A nanobody against a PAS domain-containing protein from Halomonas

A glutamate projected from a loop of the target, a PAS domain-containing protein from Halomonas sp., placing a negative charge in a site that also offered prolines, alanines and exposed backbone. A nanobody directed at this site was changed one mutation at a time, each step starting from the best design so far, the parent sequence. All structures and binding effects described here were predicted by computation, and none was measured.

The target sequence, possibly one domain of the protein: MSIGPVELAHFWDLSPTGHAVVDEHGILLAANRTLANWMEEPPAALIGSPASELFTPTSRVLYLGLLAYRLAVGSRAEEIHLELAIPGGIPMPVLCSGRRIRYQGAHLVLLTLQEFSRKHAFEKEILEARQASEQHLKQREAR

The starting nanobody: EVQLVESGGGLVQAGGSLRLSCVASGITLGNFRMAWYRQPPGNERDWVATISATATNYADSVKGRFTVSRDNAKNTLYLQMNSLEPEDTATYYCWDINNNIWGQGTLVTVSS

Computed backbone of the complex, before any changes:
Amino acid sequence: MSIGPVELAHFWDLSPTGHAVVDEHGILLAANRTLANWMEEPPAALIGSPASELFTPTSRVLYLGLLAYRLAVGSRAEEIHLELAIPGGIPMPVLCSGRRIRYQGAHLVLLTLQEFSRKHAFEKEILEARQASEQHLKQREAR
Amino acid sequence: EVQLVESGGGLVQAGGSLRLSCVASGITLGNFRMAWYRQPPGNERDWVATISATATNYADSVKGRFTVSRDNAKNTLYLQMNSLEPEDTATYYCWDINNNIWGQGTLVTVSS
């Protein structure tokens, strides 16, 4: 089996992780199919838009402030908890990592977005229930 | 109460034009990403166009014929549809991604 550049581009598109390329002005240049599917739009619908618009209003503040700061200082940001604004549904929690690179005389940001698993959401729910039981509240339904 | 209301649909002959409006109330649209989708009779909802702070994007099937725009003073999103074809027959919905709100839709029928 031989894996060439065409196959690698296709595999990037099918990665279980969301991938994006962002220019130095914060504008999406590319998004893989996984990210686009989460957003319920084709990749073409995302290109040219600010990457910050992928996120809920609260998460936009973290993306523009914290992620941008870490990329400027250290050229990387890792595992920042953000929420995607999903059509027709609840916001989707992701871990967002980024790396600033130099490409053809410009700076780009490579973003990865890792979906939280149901296991992680369950573990968080259990922790919150324990804290509520010790202090006052935060009831968890369906445990 | 937060609401999106589409209007401007109707019956039009092939080759004709319509302008759809999507008026928001209870919220301010701003420059956040918004989209038009359509649902042809008996089919799934399809993406038509998206407008963001920095770009407009169109499905290949409508590119060159449809134009999305907005007027923030009127809190309104528009879809100008030119050179309409029978395949454009559908209920058209606007979607505000920031607030995760859909309108109820406006029917466009294009006769041959």

Residues were numbered sequentially along each chain, without an antibody numbering scheme, making the target's loop glutamate E41.

The first step, N57L in the nanobody's CDR2, sharply decreased predicted affinity. The asparagine had rested against target A44 and A45 and formed hydrogen bonds to the backbone of A45 and I47. Leucine is similar in size but its side chain cannot make such bonds, which may explain why the variant could not be placed reliably on the target.

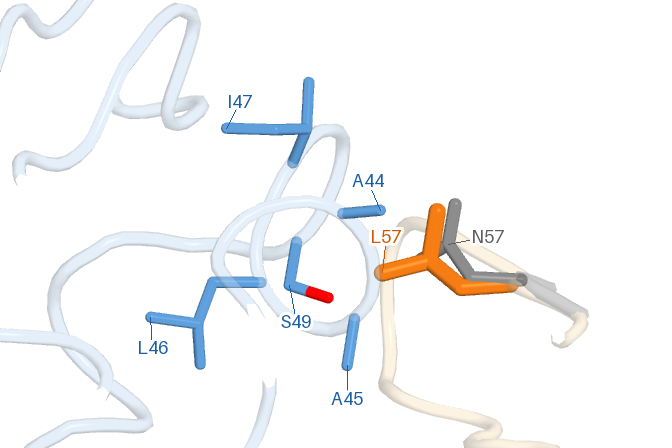
N57L overlaid on the parent pose near target A44, A45 and I47, with the old side chain gray, the new one orange and target residues blue. Each close-up shows one of several predicted models, with close polar atoms joined by dashes; only those that persist from model to model count as bonds in the text.

R33N, in CDR1, was predicted to impair binding severely. The arginine had formed a salt bridge with target E41, whereas the asparagine variant found no dependable binding position. The shorter, neutral side chain probably lacked the reach or charge needed here.

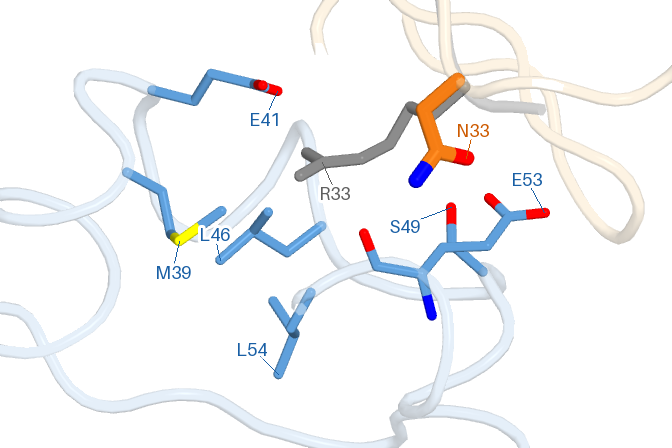
R33N overlaid on the parent pose, with target E41, S49 and E53.

With S52D in CDR2, predicted affinity fell steeply. The serine had lain against target S49 and shared a hydrogen bond with it; with aspartate, no well-defined complex emerged. A larger, negative group may have been hard to accommodate so near target E53.

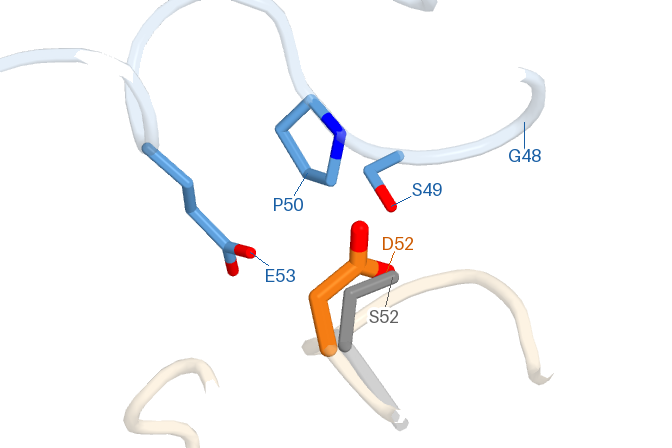
S52D superimposed on the parent pose beside target G48, S49, P50 and E53.

R33E reversed the charge at the CDR1 arginine and greatly decreased predicted affinity. An acid replaced the partner of target E41, and the nanobody's placement became uncertain. Repulsion may have contributed, although neutral asparagine had also fared badly, suggesting that losing arginine was damaging in itself.

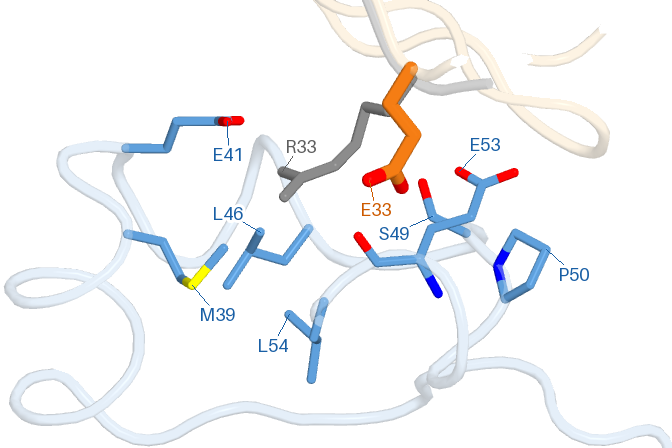
R33E overlaid on the parent pose among target M39, E41, S49 and E53.

R33P likewise brought a large decrease in predicted affinity and left no credible bound arrangement. Proline could not pair with target E41, and its ring may also have constrained CDR1. What these replacements shared was the removal of a long, positive hydrogen-bond donor. The starting design remained the parent sequence.

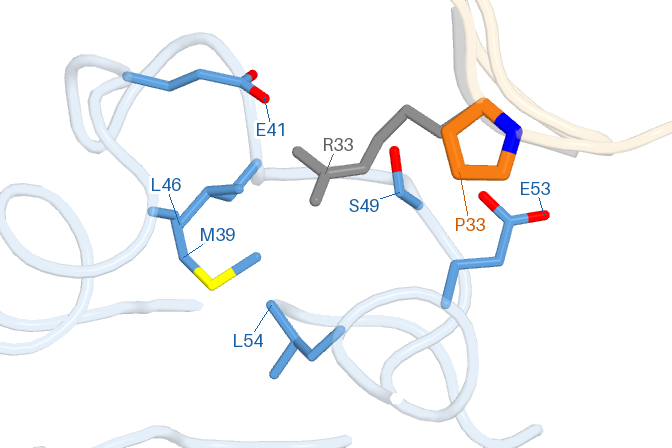
R33P superimposed on the parent pose near target E41, L46, E53 and L54.

A53S, in CDR2, was predicted to improve binding. The alanine had touched target P50 and used its backbone to hydrogen-bond with target E53, a helix residue. Serine bonded to E53 through its side chain, and a small hydroxyl donor plausibly suited that carboxylate. The mutation was carried forward.

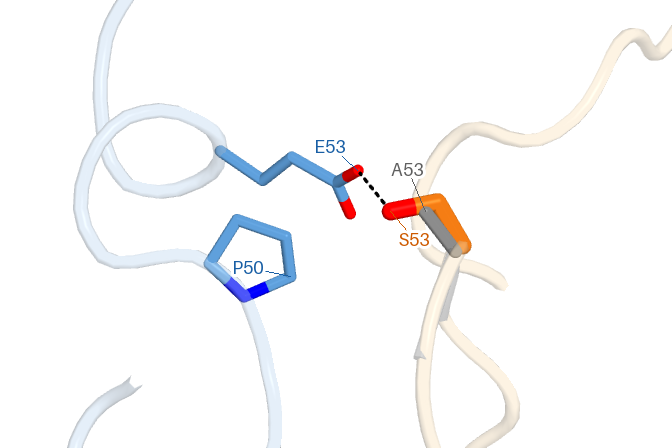
A53S beside target P50 and E53.

T50Y, also in CDR2, strongly decreased predicted affinity and was discarded. In the parent, the threonine only grazed target E41 and A45, yet the tyrosine variant had no reliable fit to the target. The likeliest inference was that the space could not hold an aromatic ring.

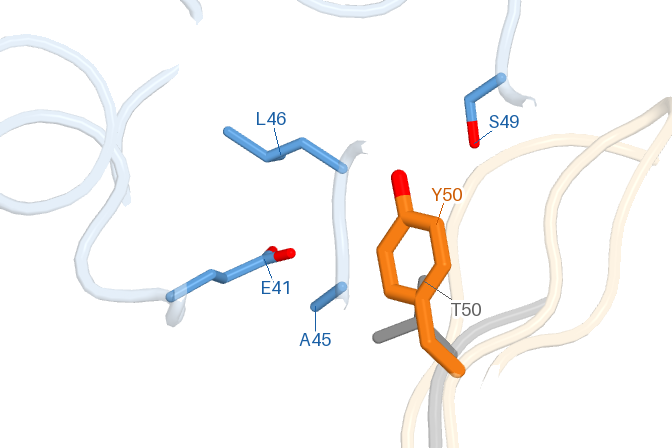
T50Y with target E41, A45, L46 and S49.

In CDR3, N98F was predicted to impair binding. The asparagine had leaned on target P57 and hydrogen-bonded to target R60. Phenylalanine lay against both but gave up the bond, and nanobody F32 lost contact with target E53. Nonpolar contact apparently did not make up for these losses, and the parent sequence stood.

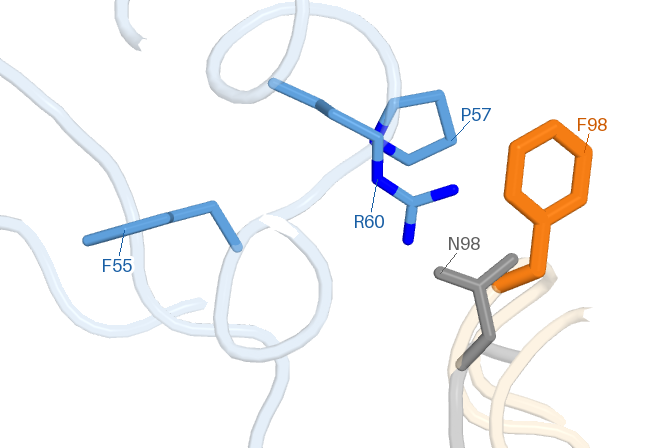
N98F near target F55, P57 and R60.

N98D at the same position increased predicted affinity. Unlike the asparagine, the aspartate held no persistent contact with the target. Elsewhere, nanobody R33 gained hydrogen bonds to target S49 and the A45 backbone, and framework W47 met target A44, while nanobody F32 and R33 ceased to pack against target E53 and F32 also left target R60. Attraction toward the positive R60 may have helped, but the local contacts did not explain the gain. The parent sequence now carried A53S/N98D.

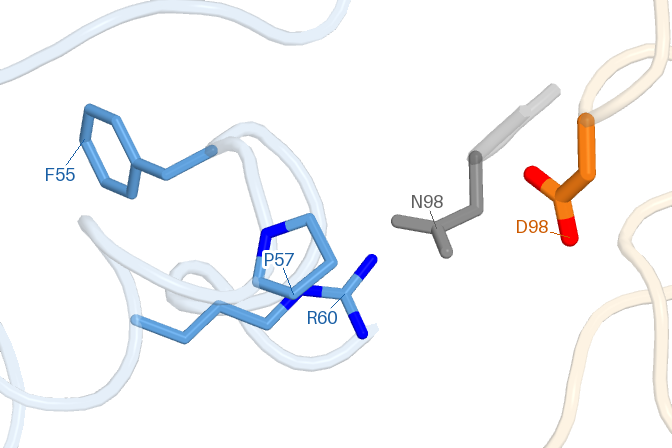
N98D near target F55, P57 and R60.

Predicted affinity dropped sharply with N57V in CDR2. The asparagine's contacts with target A44 and A45 and its bonds to the A45 and I47 backbone gave way to a complex with no settled geometry. As with leucine, a hydrocarbon side chain presumably left those backbone groups without a partner.

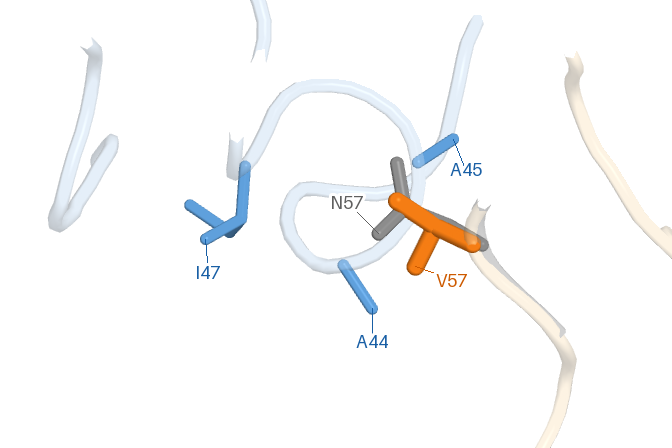
N57V overlaid on the parent pose beside target A44, A45 and I47.

T54N, in the same loop, was predicted to impair binding greatly and was not kept. The threonine had bonded to the backbone of target G48 and touched target P50. Asparagine preserved both interactions and also reached target I27, so the contacts offered no explanation for the loss.

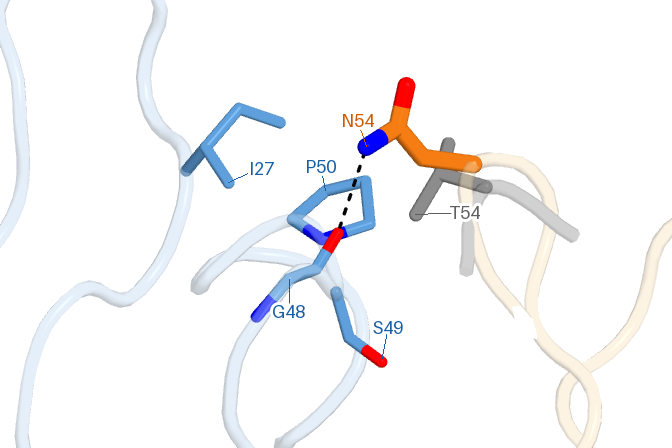
T54N among target I27, G48, S49 and P50.

I97A, in CDR3, increased predicted affinity. The isoleucine had pressed against target E41 and P87; alanine merely brushed target A85, and the nanobody shifted on the surface. Its F32 regained contact with target E53 and R60. Its R33 gained a bond from its own backbone to E53, while losing the E41 salt bridge and the bonds to target A45 and S49. Removing bulk may have allowed a better overall seating, and that salt bridge was evidently dispensable in the new arrangement. A53S/I97A/N98D became the parent sequence.

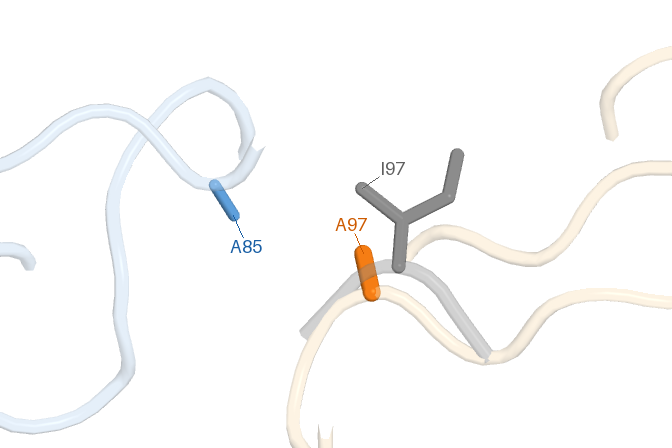
I97A near target A85, with the earlier nanobody superimposed on the new pose.

W95M, also in CDR3, caused a large decrease in predicted affinity. The tryptophan had covered target loop residues A85, I86 and P87, whereas methionine reached only P87, and framework Y37 lost its own contact with that proline. The salt bridge from nanobody R33 to target E41 returned, and nanobody N100 and W102 gained contacts with target G88, without rescuing the variant. A flexible, narrow side chain seemed a poor substitute for the broad indole ring.

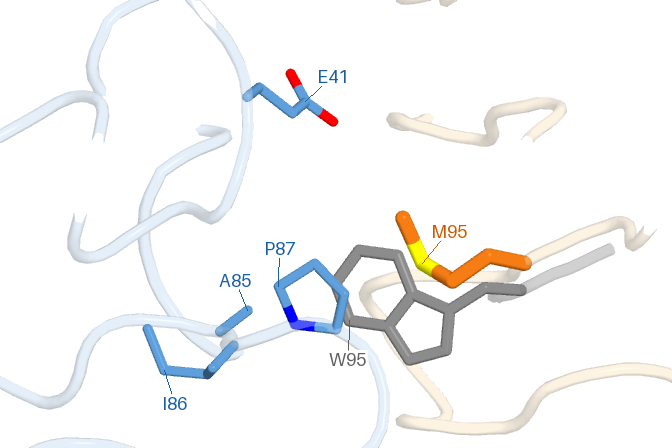
W95M with target E41, A85, I86 and P87.

T50N, in CDR2, left predicted affinity essentially unchanged. In this parent the threonine hydrogen-bonded to target E41; asparagine did the same and added a bond to the target A45 backbone. The position appeared to tolerate another compact polar residue, but the extra bond brought no clear advantage, and threonine was retained.

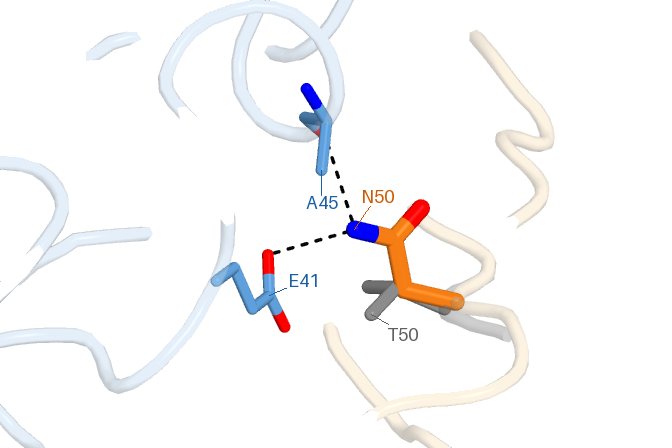
T50N beside target E41 and A45.

N57F, in CDR2, was predicted to impair binding, though less than leucine or valine had in earlier parents. Phenylalanine lay against target A45 and I47 but forfeited the asparagine's bond to the A45 backbone. Nanobody T54 and A55 lost their packing against target I27 and G48, respectively, and nanobody R33 traded its backbone bond to target E53 for the E41 salt bridge. The ring's packing may have partly offset the missing hydrogen bond.

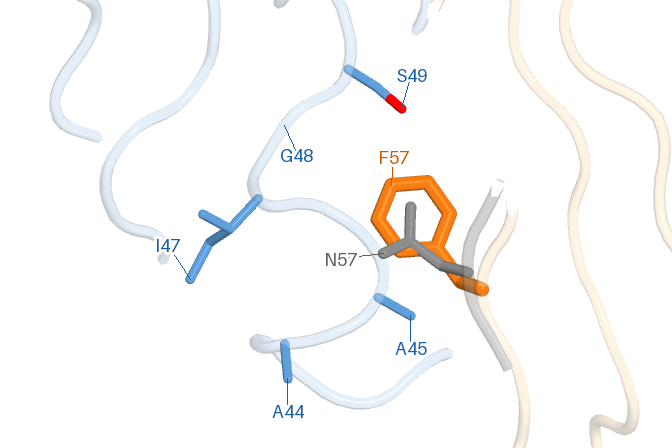
N57F among target A44, A45, I47, G48 and S49.

The best design overall was A53S/I97A/N98D, with a confidently modelled interface and a large increase in predicted affinity over the start.

Its sequence: EVQLVESGGGLVQAGGSLRLSCVASGITLGNFRMAWYRQPPGNERDWVATISSTATNYADSVKGRFTVSRDNAKNTLYLQMNSLEPEDTATYYCWDADNNIWGQGTLVTVSS

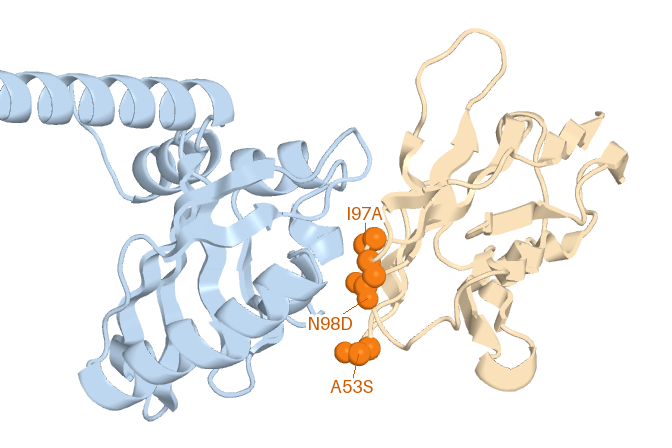
The whole final complex, with the target pale blue, the nanobody pale orange and the side chains changed by A53S/I97A/N98D as orange spheres.

For this target, the predictions favored compact polar side chains in CDR2: threonine or asparagine at 50 for target E41, serine at 52 for target S49, serine at 53 for target E53, threonine at 54 for the target G48 backbone and asparagine at 57 for the target A45 backbone. In CDR1 they favored arginine at 33, which ended up bonded to the backbone of target E53 and A85, beside nanobody F32 resting on target E53 and R60. The target loop around P87 was best served by a broad aromatic face from nanobody W95, accompanied by framework Y37 and W102. Further along CDR3, the preference was for a small residue at 97 and aspartate at 98, which in the final model touched target P57 and formed a salt bridge with target R60. The predictions argued against replacing nanobody R33 or W95, against hydrophobic residues at 57 or phenylalanine at 98, and against a bulky ring at 50, aspartate at 52 or asparagine at 54.